Researcher: What surface of the target does this nanobody cover?

Modeller: It covers a face of β-strands and an adjoining loop on sucrose-6-phosphate hydrolase from Hydrogenibacillus schlegelii. The strands mix aromatic and charged side chains, and the loop is largely hydrophobic. Every structure and every effect on binding discussed here is predicted by computation, not measured.

Researcher: Here are the sequences, numbered sequentially along each chain rather than by an antibody scheme.

Target: MAVTRGDRLEIDLTFDVARSTAHRFGIDVRASSNRRERTRLLYDRRARRFRFDRSRSGIVGGVREVSLSAERLRLHLFIDRSSVELFVNDGERSFTARVYPDPGSDGVLIFAEGGAVVVESMRVWRLKNIWAGMLH

Starting nanobody: QVQLVESGGGLVQAGDSLRLSCAASGRTSSIYHMGWFRQAPGKERERVASIRVGSQITDYADSVKGRFTISRDNAKRTLYLQMNTLKPEDTAVYYCAAIDFNRKGYWGQGTQVTVSS

Computed backbone of the complex, before any changes:
């Protein structure tokens, strides 16, 4: 499901894992219109593993994977063109990587496999103005 | 909750260097952004430098570029500001600041930096 577009975003996305039925689900960022290029953030619920997948993020990139068991999955992303910063579950896990997609690859999509995913909340901001609320 | 405590301020002469430190305590794993701000007498508080905790990408006010360096020791969860070639116009109270995973902001109590001619 396409959500928005942008290459300089802050995304705060929470899945209700306990109420979801999908086996695998997550979010693609920096996605091309045909979705062949993307940076994929995936939770495999049966395996209880989280994957940060850069295998289709431009220049050859890798996949990083960690064990993660949770009833809520909060993905907090800071996307700044070629940089992706991810904090999982309030900072229990973090990932920072460079990605090299085509400049036009700015799609943001939620996906689910083998069932439905419950999105508890999702908020998206342009990456600027993080400090504005602290001044005045 | 997060508490921030600055140290390293003082009285120095123009051209000198100082290094400020900010010790963070409490729920520090939830801090995503940190920065240094300053407030001179009669002026509004302004951002001096900031750093993204994850990527270590930094940003600086134009008035300090090339003279000041922000850094963070992730293991110690300590923020630093290396201030070189200090000028009288750098005189201010310097504040450590942080933004957590819910966009909530925190301030330290400040440390005075005074640069004399």
């Amino acid at each position: 499901m396409a959500v928005t577009r942008g290459d300089r975003l802050e995304i705060d996305l929470t899945f209700d894992v306990a109420r979801s039925t999908a086996h695998r689900f997550g979010i693609d960022v920096r996605a091309s219109s045909n979705r062949r290029e993307r940076t994929r953030l995936l939770y495999d619920r049966r395996a209880r593993r989280f994957r940060f997948d850069r295998s289709r993020s431009g220049i050859v990139g890798g996949v990083r994977e960690v064990s993660l068991s949770a009833e809520r999955l909060r993905l907090h992303l800071f996307i700044d063109r070629s940089s992706v910063e991810l904090f999982v579950n309030d900072g229990e896990r973090s990932f920072t990587a460079r990605v090299y997609p085509d400049p036009g690859s700015d799609g943001v999509l939620i996906f689910a496999e083998g069932g439905a995913v419950v999105v508890e909340s999702m908020r998206v901001w342009r990456l600027k103005n993080i400090w504005a609320g602290m001044l005045h | 909750q997060v508490q921030l405590v600055e140290s390293g301020g003082g009285l120095v002469q123009a051209g000198d260097s100082l290094r400020l430190s900010c010790a963070a305590s409490g729920r520090t794993s939830s801090i995503y952004h940190m920065g240094w701000f300053r407030q001179a007498p009669g002026k509004e508080r302004e951002r001096v430098a900031s750093i993204r905790v994850g990527s270590q990408i930094t940003d600086y006010a134009d008035s300090v570029k090339g003279r000041f360096t922000i850094s963070r020791d992730n293991a110690k969860r300590t923020l630093y500001l290396q201030m070189n070639t200090l000028k009288p116009e750098d005189t201010a109270v310097y504040y450590c600041a942080a933004i957590d995973f819910n966009r909530k902001g925190y301030w330290g109590q400040g440390t005075q930096v005074t640069v004399s001619s």

How do they meet?

Modeller: The binder's CDR1 rests on target His76, Phe78 and Phe87, its CDR2 meets Asp80, Glu85 and Thr96, and its CDR3 reaches Glu10, Arg74 and the loop. Residues from the binder's framework and all three CDRs surround target Trp131 in that loop.

Researcher: Each step modifies the working design, the best so far. What does S55R in CDR2 do?

Modeller: It is predicted to diminish binding. Binder Ser55 hydrogen-bonds to target Glu85 and packs against it. Arginine trades that for contacts with Ser83 and Thr96, and brings its positive charge near target Arg98, a likely source of repulsion. Binder Arg52 also loses its salt bridge to Asp80. Serine stays.

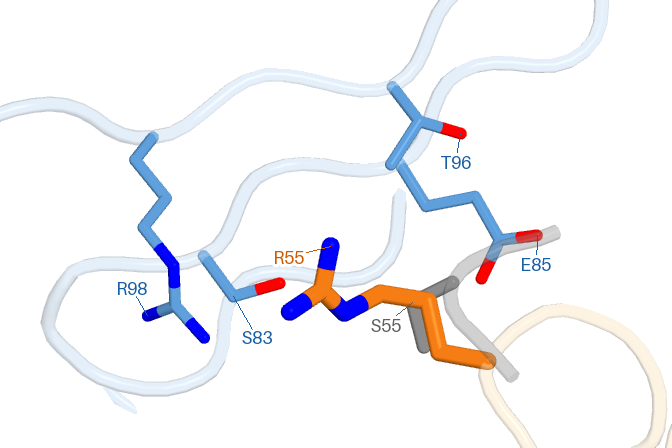
S55R, with the old side chain in gray, the new one in orange, and target Ser83, Glu85, Thr96 and Arg98 in blue. Dashes in these pictures mark polar contacts in a single prediction; only those that persist from model to model count as bonds in the text.

Researcher: What about Y32R/G54F/F101I, one substitution in each CDR?

Modeller: The combination comes out behind in the prediction. Binder Arg32 keeps the tyrosine's contacts with target Phe78 and Phe87 but loses His76. Phe54 packs against Phe87 and Thr96, replacing glycine's backbone hydrogen bond to Thr96. Ile101 touches Arg74 and His76 without the earlier backbone hydrogen bonds. This step cannot separate their effects, and the set is dropped.

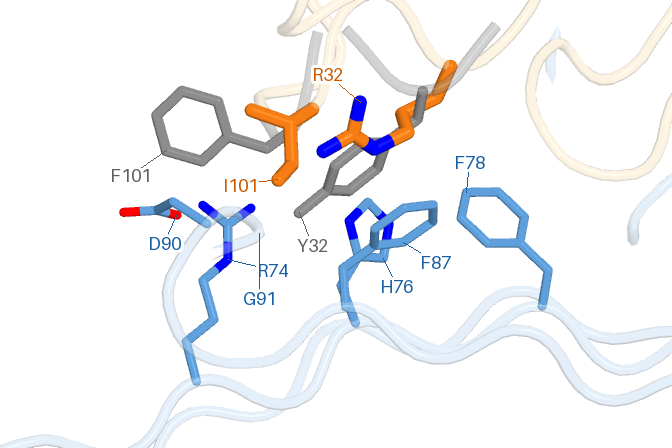
F101I and Y32R beside target Arg74, His76, Phe78, Phe87 and Asp90.

Researcher: And S55Q, with a neutral side chain?

Modeller: It is computed to be unfavorable. Glutamine keeps the backbone hydrogen bond to target Glu85 and reaches Ser83 and Thr96, but serine's other hydrogen bond to Glu85 disappears. Binder Arg52 also stops packing against Asp80 and Glu85. Length, and not just charge, may be the difficulty, so Ser55 remains.

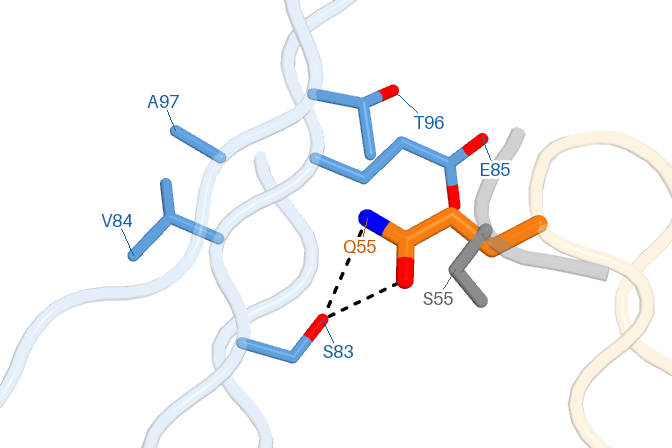
S55Q with target Ser83, Glu85 and Thr96.

Researcher: How does G105L in CDR3 fare?

Modeller: It is predicted to be damaging. Binder Gly105 only grazes target Met134, and with leucine there is no reliable placement of the binder from which to read contacts. The loop may need glycine's flexibility or small size, so it is retained.

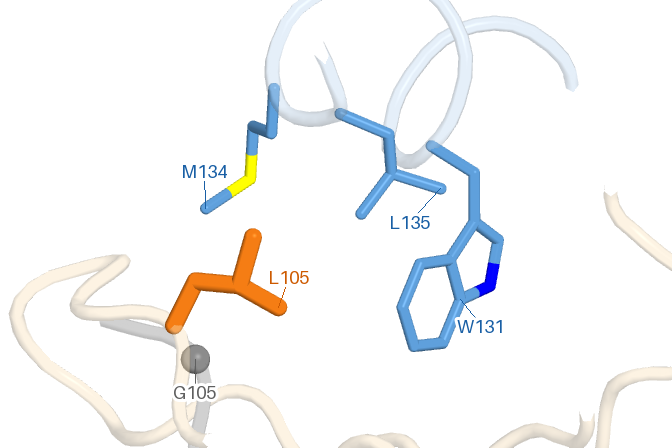
G105L near target Trp131, Met134 and Leu135.

Researcher: What happens with G35V, at the end of CDR1?

Modeller: It comes out far behind in the prediction. Binder Gly35 lies at the edge of target Trp131, and the valine variant yields no trustworthy complex. Plausibly, the absence of a side chain leaves room for the tryptophan's ring. Glycine stays.

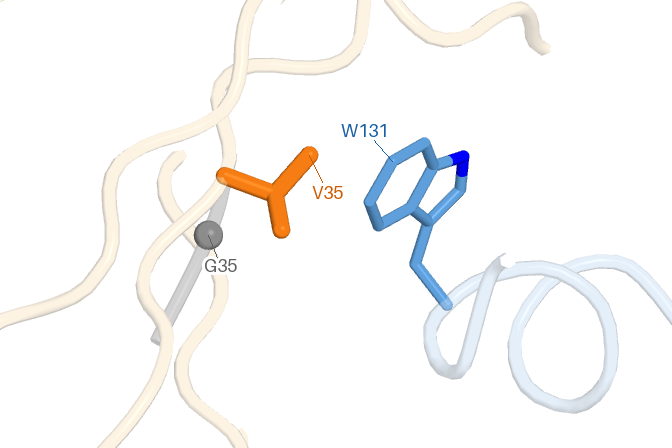
G35V beside target Trp131.

Researcher: What does I99F do in CDR3?

Modeller: It is predicted to diminish binding sharply. Binder Ile99 packs against target Ile130, Trp131 and Met134, whereas with phenylalanine the binding arrangement becomes uncertain. Both are hydrophobic, so I suspect the rigid ring is a poor shape for this space. It is not adopted.

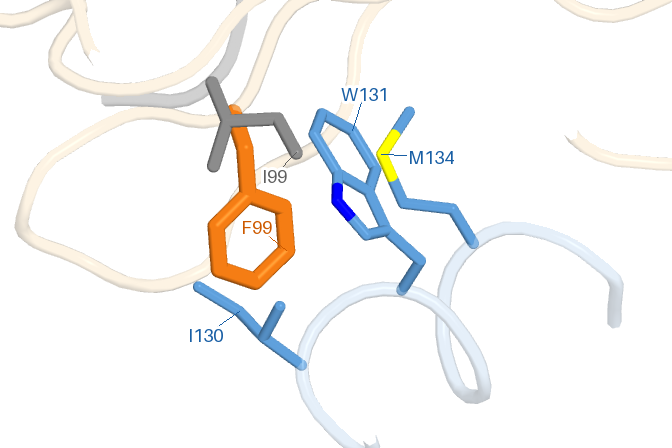
I99F among target Ile130, Trp131 and Met134.

Researcher: And A97E, at the base of that loop?

Modeller: This is computed to be strongly unfavorable. Binder Ala97 lies against target Trp131, and no dependable complex emerges with glutamate. Burying a larger, charged group beside the indole ring would probably be costly. Alanine is kept.

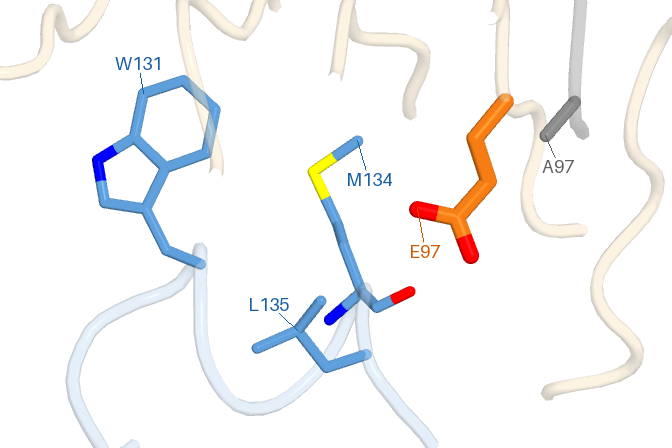
A97E with target Trp131, Met134 and Leu135.

Researcher: How about S30G/Y32G in CDR1 with Y106D in CDR3?

Modeller: S30G/Y32G/Y106D comes out behind in the prediction. Binder position 30 loses a faint contact with target Asp90, and position 106 just brushes Met134 either way. Gly32 gives up all of the tyrosine's packing on His76, Phe78 and Phe87. That is the most visible loss, though not a proven cause. None of the three carries forward.

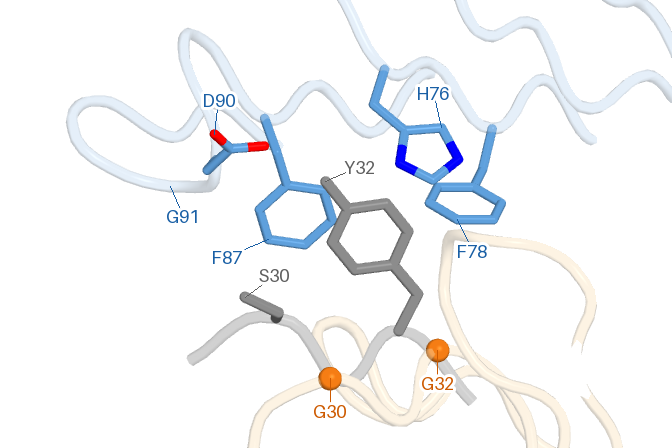
Y32G and S30G near target His76, Phe78, Phe87 and Asp90.

Researcher: What does F101I do by itself?

Modeller: It is predicted to be advantageous. Binder Phe101 makes backbone hydrogen bonds to target Arg74 and His76 and touches Asp90. Isoleucine gives up those bonds and keeps Asp90, while packing against His76, Phe78 and Phe87. Binder Tyr32 leaves His76, and His33 gains a hydrogen bond to Trp131. The compact, branched side chain seems to fit this aromatic patch better. F101I enters the working design, and the earlier setback with Y32R/G54F/F101I presumably involves its partners.

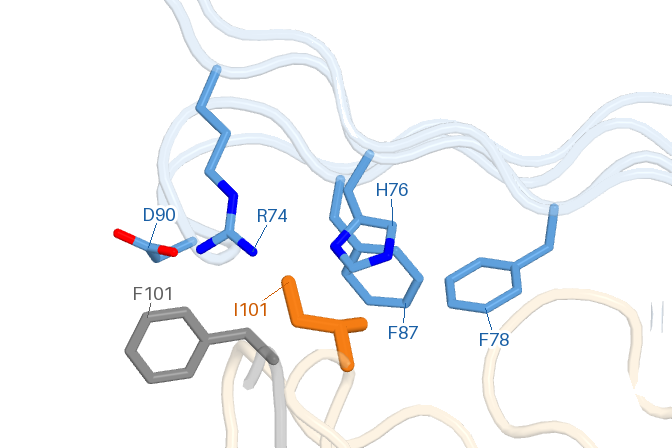
F101I with target Arg74, His76, Phe78, Phe87 and Asp90.

Researcher: On that background, what about S55H?

Modeller: Histidine is predicted to be damaging. Binder Ser55 now simply packs against target Glu85. His55 keeps that contact, touches Thr96, and hydrogen-bonds to Ser83 and the backbone of the target's Ala97. The added contacts do not explain the outcome. As with arginine and glutamine, though, binder Arg52 loses its packing on Asp80, hinting that larger residues disturb CDR2. Serine stays.

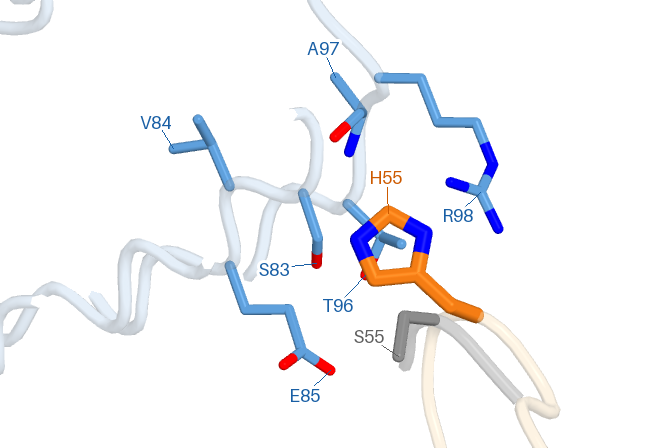
S55H with target Ser83, Glu85, Thr96, Ala97 and Arg98.

Researcher: How does Y32I/G35P/S55G fare?

Modeller: It is computed to be highly unfavorable. In the working design, binder Tyr32 packs against target Phe78, Phe87 and Ile130, Gly35 borders Trp131, and Ser55 touches Glu85. The variant has no reliably modelled interface. Proline could crowd Trp131 or distort the binder's strand, but its effect is not isolated. The set is discarded.

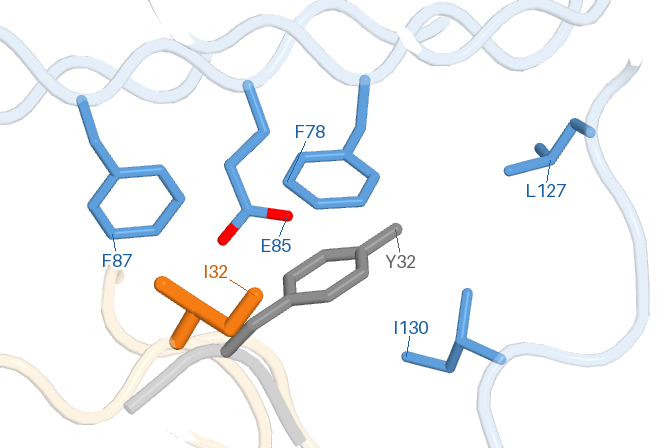
Y32I near target Phe78, Glu85, Phe87 and Ile130.

Researcher: And Y32R/H33Y in CDR1 with D100S in CDR3?

Modeller: Y32R/H33Y/D100S is predicted to diminish binding greatly. Binder His33 packs against target Ile130 and Trp131 and hydrogen-bonds to the latter, while Asp100 has no consistent partner on the target. The variant's position is too uncertain to assign contacts. Losing Tyr32's ring or enlarging residue 33 could each contribute, and the working design is unchanged.

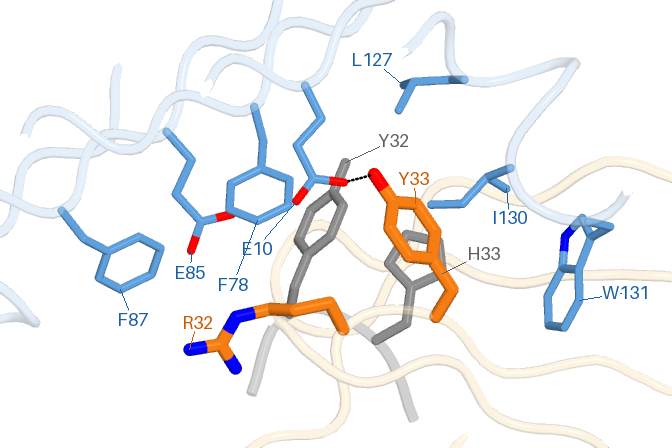
H33Y and Y32R near target Phe78, Phe87, Ile130 and Trp131.

Researcher: What does G54L do in CDR2?

Modeller: It comes out far ahead in the prediction. Binder Gly54 scarcely reaches target Glu85 and Thr96. Leucine packs against both, along with Phe87 and Ser94, and binder Ser55 regains its backbone hydrogen bond to Glu85. Leucine appears to fill vacant space over the strands, covering nonpolar surface that glycine cannot. It joins F101I in the working design.

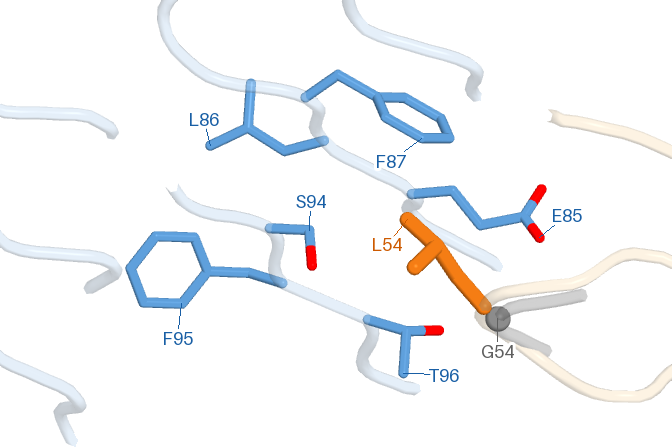
G54L with target Glu85, Phe87, Ser94 and Thr96.

Researcher: What about H33A/I57D/I99R, across the three CDRs?

Modeller: Together they are predicted to boost binding. Binder Ala33 keeps contact with target Ile130 but gives up Trp131, while Asp57 only skims Ser83 and Arg98. Where Ile99 packs against Ile130 and Trp131, Arg99 packs against Trp131 and Met134 and hydrogen-bonds to the backbone of Ile130 and Ala132. Binder Ser50 and Ile101 gain hydrogen bonds to Trp131 and Arg74 respectively, although Arg52 loses its Asp80 salt bridge.

Unlike phenylalanine, arginine can bend along the target loop and offer its tip to backbone carbonyls, perhaps helped by the smaller residue 33. No substitution can take sole credit, and all three are carried forward.

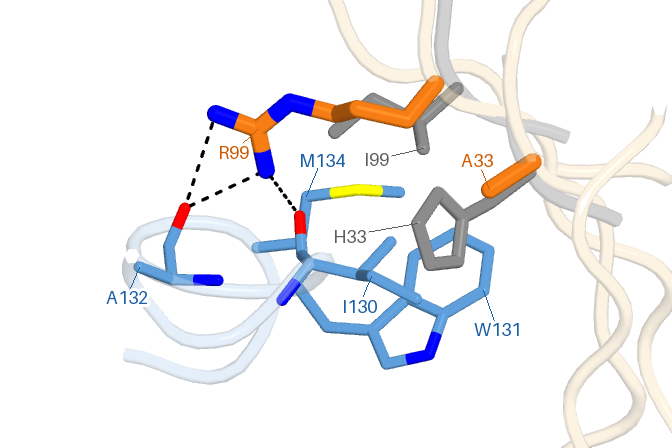
I99R and H33A with target Ile130, Trp131, Ala132 and Met134.

Researcher: And L54Y in CDR2?

Modeller: It is predicted to be severely damaging. Tyrosine retains leucine's contacts with target Phe87 and Thr96 but loses Glu85 and Ser94. Binder Ser29 leaves Asp90 and Gly91, and Arg47 leaves Trp131, although Ala33 gains Trp131 and Ile101 gains Asp90. These scattered changes suggest that the ring fits poorly and shifts the binder. Leucine stays.

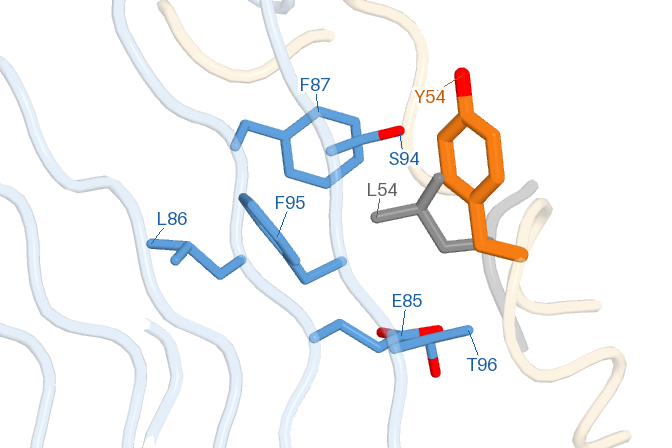
L54Y with target Glu85, Phe87, Ser94 and Thr96.

Researcher: Which design is best overall?

Modeller: The one carrying H33A/G54L/I57D/I99R/F101I. It comes out far ahead of the start in the prediction, with a confidently modelled interface.

Its sequence is: QVQLVESGGGLVQAGDSLRLSCAASGRTSSIYAMGWFRQAPGKERERVASIRVLSQDTDYADSVKGRFTISRDNAKRTLYLQMNTLKPEDTAVYYCAARDINRKGYWGQGTQVTVSS

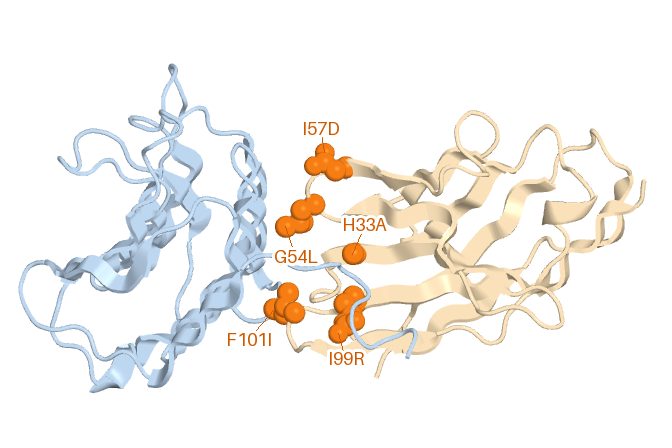
The whole final complex, with the target in pale blue, the binder in pale orange, and side chains that differ from the start as orange spheres.

Researcher: So what does this target want from a binder?

Modeller: On the strands, the predictions favor branched aliphatic side chains: binder Leu54 over target Glu85, Phe87, Ser94 and Thr96, and Ile101 over His76, Phe78 and Phe87. They favor a small serine at 55, beside Glu85. Tyr32 also covers Phe78 and Phe87, though its replacements appear only in combinations.

Around target Trp131, they favor leaving room, with binder Gly35 and Ala97 small and Phe37, Arg47 and Ser50 lining the space. Flexible Arg99, accompanied by Ala33 and Asp57, pairs packing with hydrogen bonds to the loop's backbone. Binder Trp107 covers Met134 and Leu135, and salt bridges join Arg52 to Glu85 and Arg103 to Glu10, although those positions are not varied.

The predictions argue against aromatic rings at binder positions 54 and 99, long or bulky residues at 55, an acidic side chain at 97, and replacing the glycines at 35 and 105.